Engineer: The site on the Toprim domain of Xanthomonas euvesicatoria RecR mixes nonpolar helix surfaces, exposed loop backbone and charged side chains. How does a nanobody satisfy all three?

The target is QQLCVVESPADRLAIEHATGYRGLYFILQGRLSPLDGIGPRELGLDRLGERLAAGEVTEMIIATNATVEGEATAHYLAQLARQHAVRPSRLAQGMP

The starting nanobody is EVQLVESGGGLVQPGGSLTLSCAASGFTISGEVMAWYRQAPGKKRELVAAILTATTTEYMDSVKGRFTISRDNAKNSVYLQMNSLRAEDTAVYYCARFVGGDSSGTSWGQGTLVTVSS

Predicted structure:
């Protein structure tokens, strides 16, 4: 029922090491950056939207990095979650 | 049906200002990354500015400090305030939903012409 969204596989490992979380993950492999040509399509957000629409997820834990891009990505993800009646929450990744 | 209607372009002297407007229909802009692009004659269309959140924006280097992108979710509209205009800013300006780097699947409007000339 919980889905943790991270920017990279290394971030997943860090969360598994530092917490007891054993739920689902979605790995973005990046962050929103229009000037670099990285948008929702490059991040796979259509696939994420399909997972949310399936009704299995009740909470999205947004664990993107505490950077300008990571916070912008988190804001977009929170809006996506709300569109699917999924409760968004924010877990800022600490030091890079 | 997705539509984007740009307006506010015109002829302006160097150093002048213009405000471009973009009215969106067929989708709600509040959940999207919105952007302004421009295309000068004989040039490729280039991303000028993007608004990722109400407070998070990106600008191409040549327009930083001169252009400001903003949105009004209640009016489903995006704006570009252009100050200190230069001749090299002359182009047709388009707004669009930013869906990815290659612009595949992007819906384009007719654009609005900005001419910066003495």
């Amino acid at each position: 029922q919980q889905l943790c969204v991270v920017e990279s596989p290394a971030d997943r490992l860090a969360i598994e090491h530092a917490t007891g979380y054993r739920g689902l993950y979605f790995i973005l492999q990046g962050r929103l950056s229009p000037l670099d040509g990285i948008g929702p399509r490059e991040l796979g957000l259509d696939r994420l939207g399909e997972r949310l629409a399936a009704g299995e997820v009740t909470e999205m834990i947004i664990a993107t990095n505490a950077t300008v891009e990571g916070e912008a990505t988190a804001h977009y993800l929170a809006q996506l979650a709300r569109q699917h009646a999924v409760r968004p929450s924010r877990l800022a990744q600490g030091m890079p | 049906e997705v539509q984007l209607v740009e307006s506010g372009g015109g002829l302006v002297q160097p150093g002048g200002s213009l405000t471009l407007s973009c009215a969106a229909s067929g989708f709600t802009i509040s959940g999207e990354v919105m952007a302004w692009y421009r295309q000068a004659p004989g040039k490729k269309r280039e991303l000028v500015a993007a608004i990722l959140t109400a407070t998070t924006t990106e600008y191409m280097d040549s327009v930083k400090g001169r252009f400001t992108i903003s949105r009004d979710n209640a009016k489903n509209s995006v704006y570009l305030q252009m100050n200190s205009l230069r001749a090299e800013d002359t182009a047709v300006y388009y707004c669009a939903r930013f869906v990815g780097g290659d612009s595949s699947g992007t819906s384009w409007g007719q654009g609005t012409l900005v001419t910066v000339s003495s």

Analyst: Every structure here, and every gain, loss or tie, is a computed estimate rather than a measurement. Each step mutates the template, meaning the best binder so far. Numbering is sequential along each chain, not by antibody convention.

Engineer: Rate Val99→Thr + Gly100→Gln as positive, negative or null for affinity.

Analyst: Strongly negative, by prediction. In the template's CDR3, Val99 makes a backbone hydrogen bond with target Arg41, and Gly100 grazes the surface nearby. The variant has no reliable placement, and neither mutation can be blamed alone.

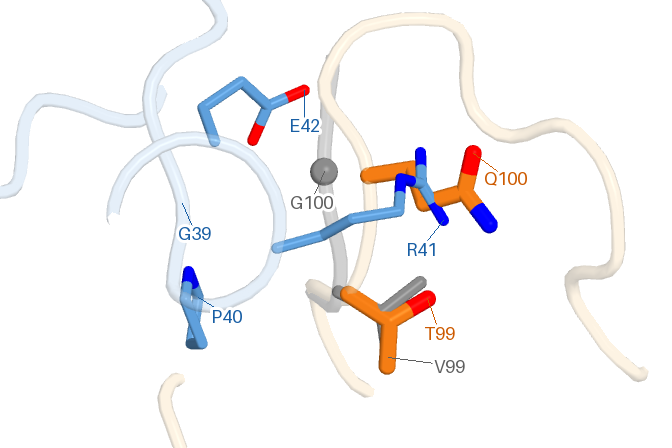
Val99→Thr + Gly100→Gln overlaid on the earlier pose, with old side chains gray, new ones orange and target Gly39, Pro40, Arg41 and Glu42 blue. Here and below, any dashes link polar atoms that lie close in one sampled model; only those that persist from model to model count as bonds in the text.

Engineer: Will the target be bound less tightly after Glu58→Asp + Asp102→Ile?

Analyst: Yes, much less tightly, the prediction says. Binder Glu58, in CDR2, hydrogen-bonds to the backbone of target Leu35, while Asp102, in CDR3, forms a salt bridge with target Arg41. With both replaced, no dependable complex emerges.

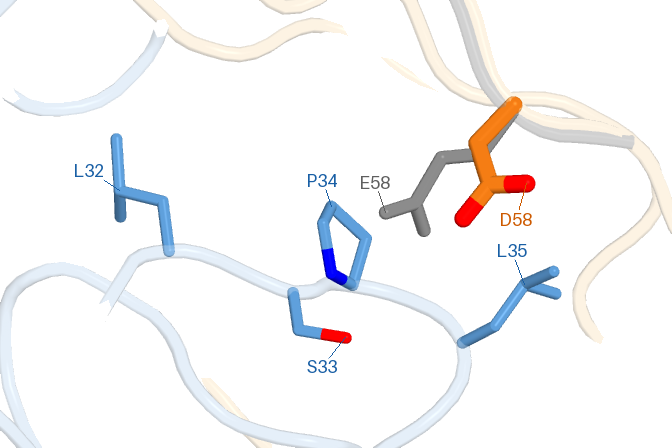
Glu58→Asp overlaid on the earlier pose, beside target Leu32, Ser33, Pro34 and Leu35.

Engineer: Is Asp102→Ile alone likely to strengthen binding?

Analyst: No, it is predicted to weaken it greatly, again leaving the placement uncertain. Isoleucine cannot pair with the positive charge of target Arg41, which may explain the loss.

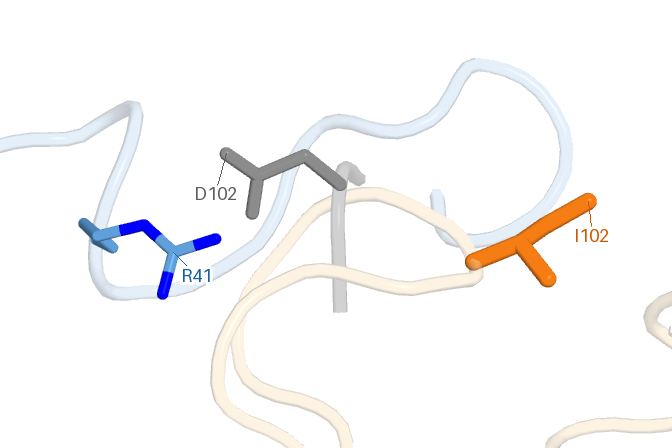
Asp102→Ile overlaid on the earlier pose, beside target Arg41.

Engineer: If the binder carried Thr56→Ser, would binding get stronger?

Analyst: No, modelled binding weakens instead. This CDR2 residue still touches target Val68, but binder Thr53 loses target Ala72, and binder Val99 loses its backbone bond to target Arg41. Threonine's methyl group may help seat the binder.

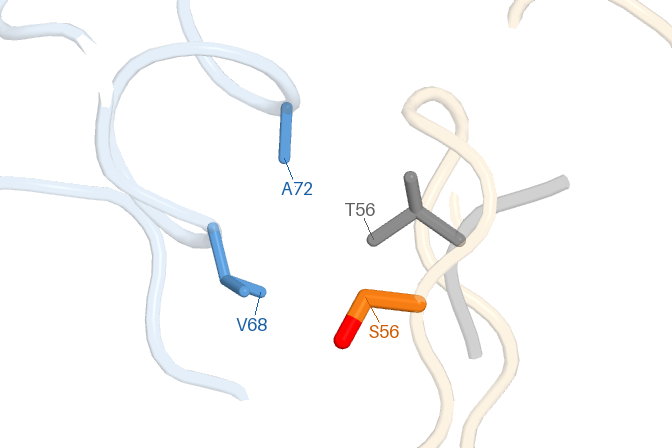
Thr56→Ser with target Val68 and Ala72.

Engineer: I'm deciding whether to order Leu52→Asp. Does it bind better or worse than the template?

Analyst: Far worse, as computed. Leu52, in CDR2, nestles against target Leu32, Pro34 and Ala72. Burying a carboxylate in that nonpolar patch is probably costly, and the variant finds no convincing fit.

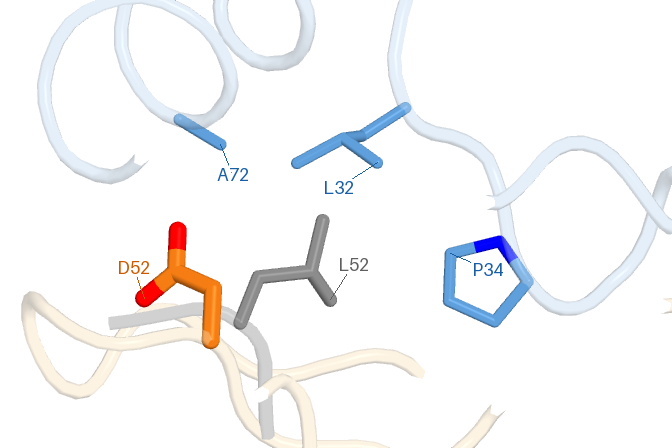
Leu52→Asp overlaid on the earlier pose, beside target Leu32, Pro34 and Ala72.

Engineer: Is Glu58→Asn positive, negative or null for affinity?

Analyst: Negative, the prediction suggests. Glutamate lies against target Leu35 and bonds to its backbone. The shorter asparagine may not reach, though its placement is too uncertain to tell.

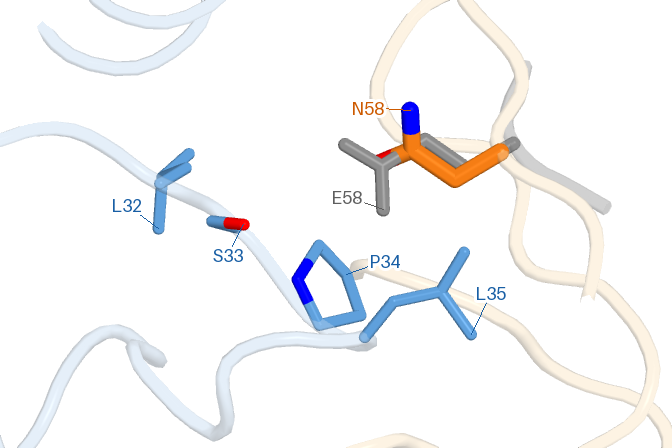
Glu58→Asn with target Leu32, Ser33, Pro34 and Leu35.

Engineer: Will the target be held less tightly after Glu58→Gln?

Analyst: No, more tightly, by prediction. Glutamine keeps both interactions with target Leu35 and adds packing and a hydrogen bond with target Ser33. It has glutamate's reach, but its neutral amide can also donate hydrogen bonds, which plausibly suits this stretch. Gln58 joins the template.

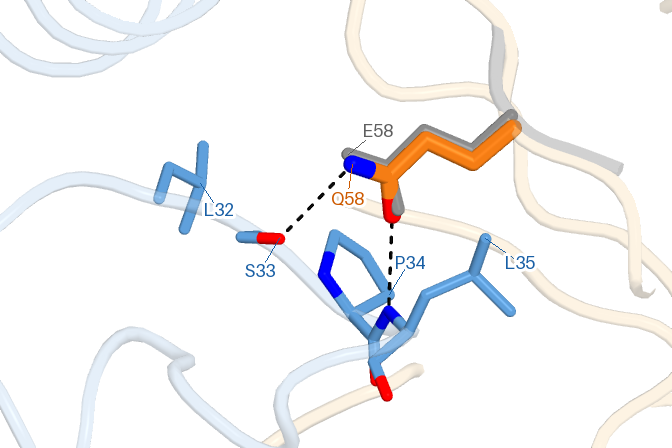
Glu58→Gln with target Leu32, Ser33, Pro34 and Leu35.

Engineer: Is Thr56→Ile likely to strengthen binding?

Analyst: Yes, a gain is expected. In this template, threonine touches target Val68 and Ala72; isoleucine also reaches Glu71 on that helix. A larger nonpolar branch probably covers the surface better. Ile56 is carried forward.

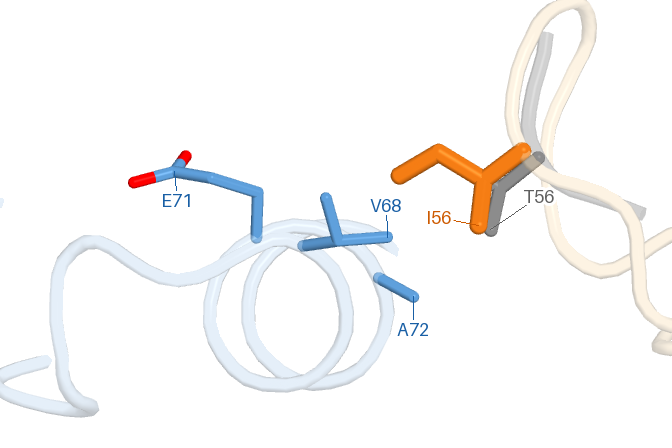
Thr56→Ile with target Val68, Glu71 and Ala72.

Engineer: If the binder carried Asp102→Leu, would binding get stronger?

Analyst: No, predicted binding weakens sharply. Aspartate only skims target Arg41 and Glu42 in this template, and leucine makes no lasting contact. Such light contacts don't explain so large a drop, though charge attraction to the arginine may still matter.

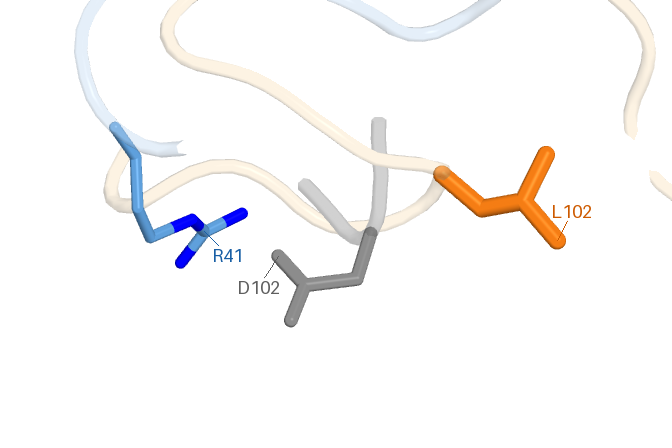
Asp102→Leu with target Arg41.

Engineer: Suppose I order Ser104→Asp. Does it bind better or worse than the template?

Analyst: Worse; computed binding drops. This CDR3 serine only brushes target Arg41 here, whereas the aspartate variant makes a backbone hydrogen bond to it. The contacts leave the loss unexplained.

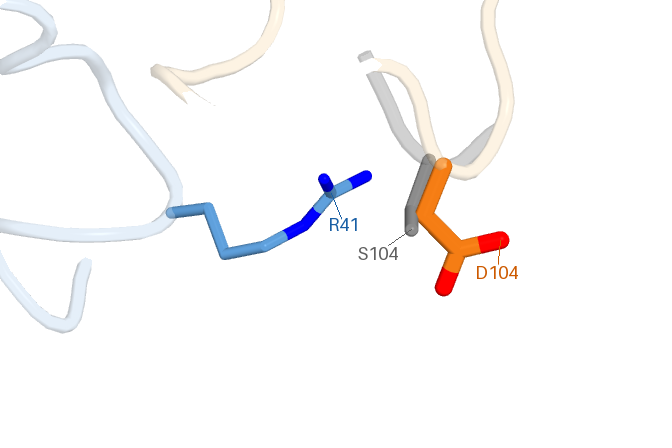
Ser104→Asp with target Arg41.

Engineer: Rate Phe98→Val for affinity: positive, negative or null?

Analyst: Strongly negative, as modelled. The CDR3 ring covers target Pro34, Gly37, Ile38 and Gly39, while valine merely grazes Pro40. Binder Gly101 loses its backbone bond to target Gly37, and binder Asp102 approaches the like-charged target Glu42. New contacts from binder Val33 and Ser104 don't compensate, suggesting that the ring helps position CDR3.

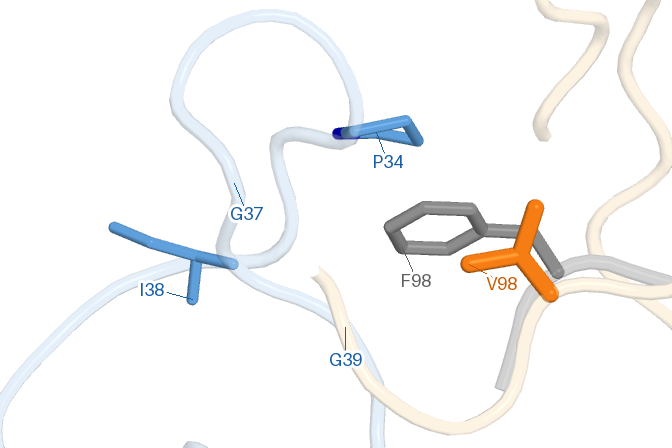
Phe98→Val with target Pro34, Gly37, Ile38 and Gly39.

Engineer: Will the target be bound less tightly after Thr53→Met?

Analyst: Yes, less tightly, by prediction. Either side chain at this CDR2 position meets target Ala72 and His75, so the contacts offer no explanation. Methionine's length and flexibility may be a cost.

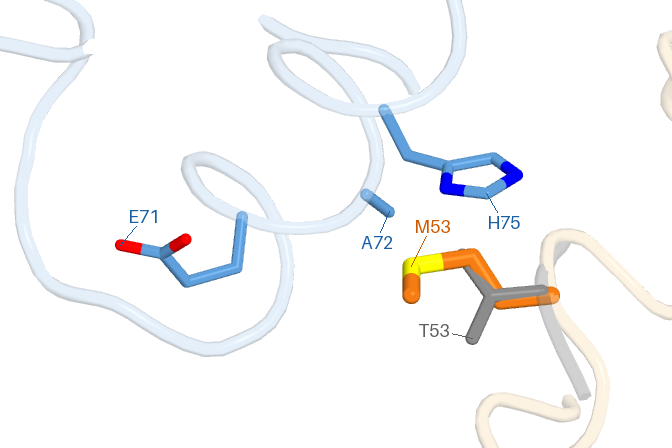
Thr53→Met with target Glu71, Ala72 and His75.

Engineer: Is Gly100→Ala likely to strengthen binding?

Analyst: No, it is expected to weaken it. Glycine sits lightly by target Gly37, Gly39 and Glu42. Alanine presses against target Arg41, and binder Val33 gains target Leu32, but binder Gly101 loses its backbone bond to target Gly37. The loop may need glycine's flexibility.

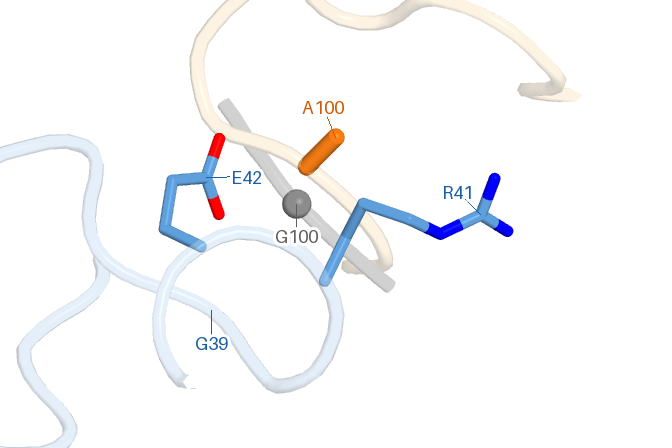
Gly100→Ala with target Gly39, Arg41 and Glu42.

Engineer: If the binder carried Phe98→Tyr + Val99→Leu, would binding get stronger?

Analyst: Yes, predicted binding strengthens. Tyrosine still rests on target Pro34 and Gly39, gives up packing with Gly37 and Ile38, and gains a hydrogen bond to the Pro34 backbone. Leucine retains valine's backbone bond with target Arg41. The new hydroxyl is a plausible contributor, but neither mutation appears alone. Both enter the template.

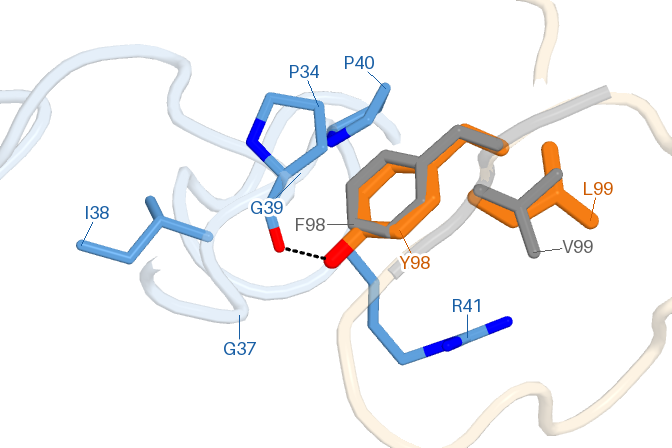
Phe98→Tyr + Val99→Leu with target Pro34 and Gly37 through Arg41.

Engineer: I'm considering ordering Ser104→Ala. Is it better or worse than the template?

Analyst: Neither; computed binding is about the same. Both residues hydrogen-bond to target Arg41 through their backbone, so the hydroxyl seems dispensable. The template keeps serine.

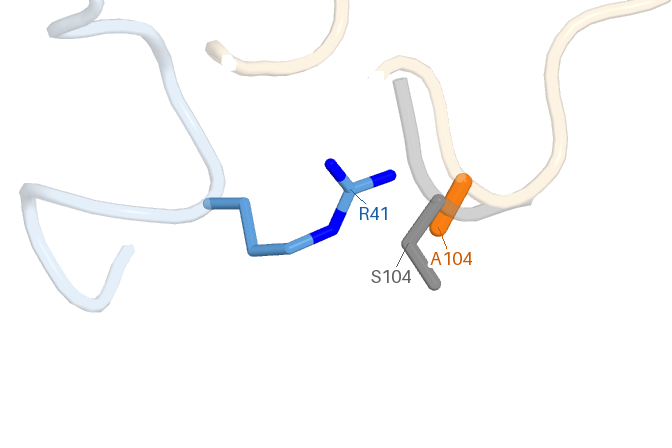
Ser104→Ala with target Arg41.

Engineer: Rate Thr53→Ser as positive, negative or null.

Analyst: Negative for predicted affinity. Serine keeps the contact with target His75 but loses Ala72, probably because it lacks threonine's methyl group.

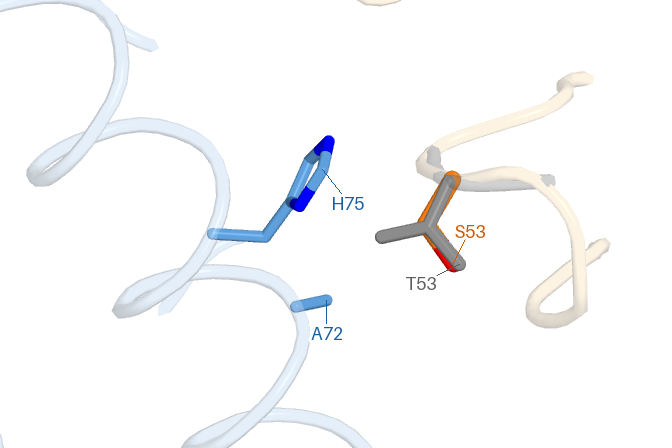
Thr53→Ser with target Ala72 and His75.

Engineer: Which design comes out best overall?

Analyst: The one carrying Thr56→Ile + Glu58→Gln + Phe98→Tyr + Val99→Leu. It is predicted to bind far better than the start, with a confidently modelled interface.

Its sequence is EVQLVESGGGLVQPGGSLTLSCAASGFTISGEVMAWYRQAPGKKRELVAAILTATITQYMDSVKGRFTISRDNAKNSVYLQMNSLRAEDTAVYYCARYLGGDSSGTSWGQGTLVTVSS

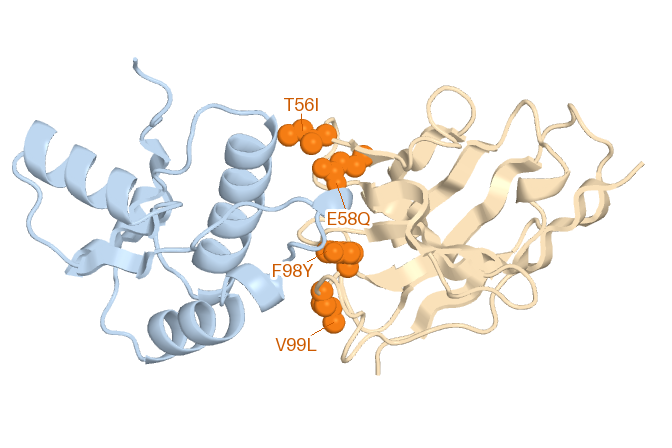
The whole final complex, with the target pale blue, the binder pale orange and side chains that differ from the start as orange spheres.

Engineer: So what does this target want from a binder?

Analyst: In CDR2, the predictions favor nonpolar packing around target Ala72: leucine at 52, threonine at 53 and isoleucine at 56. At binder position 58 they favor glutamine, long enough to hydrogen-bond with target Ser33 and Leu35. Binder Val33, Leu47 and Ala50 add packing, though no step varies them.

In CDR3, they favor an aromatic ring at 98 over target Pro34, best as tyrosine paired with leucine at 99. Glycines stay at 100 and 101, where the loop bonds to the target's backbone, and aspartate at 102 faces target Arg41. Binder position 104 accepts serine or alanine.

They disfavor aspartate at binder positions 52 and 104, shorter side chains at 53, 56 and 58, methionine at 53, valine at 98, even a methyl group at 100, and nonpolar replacements at 102.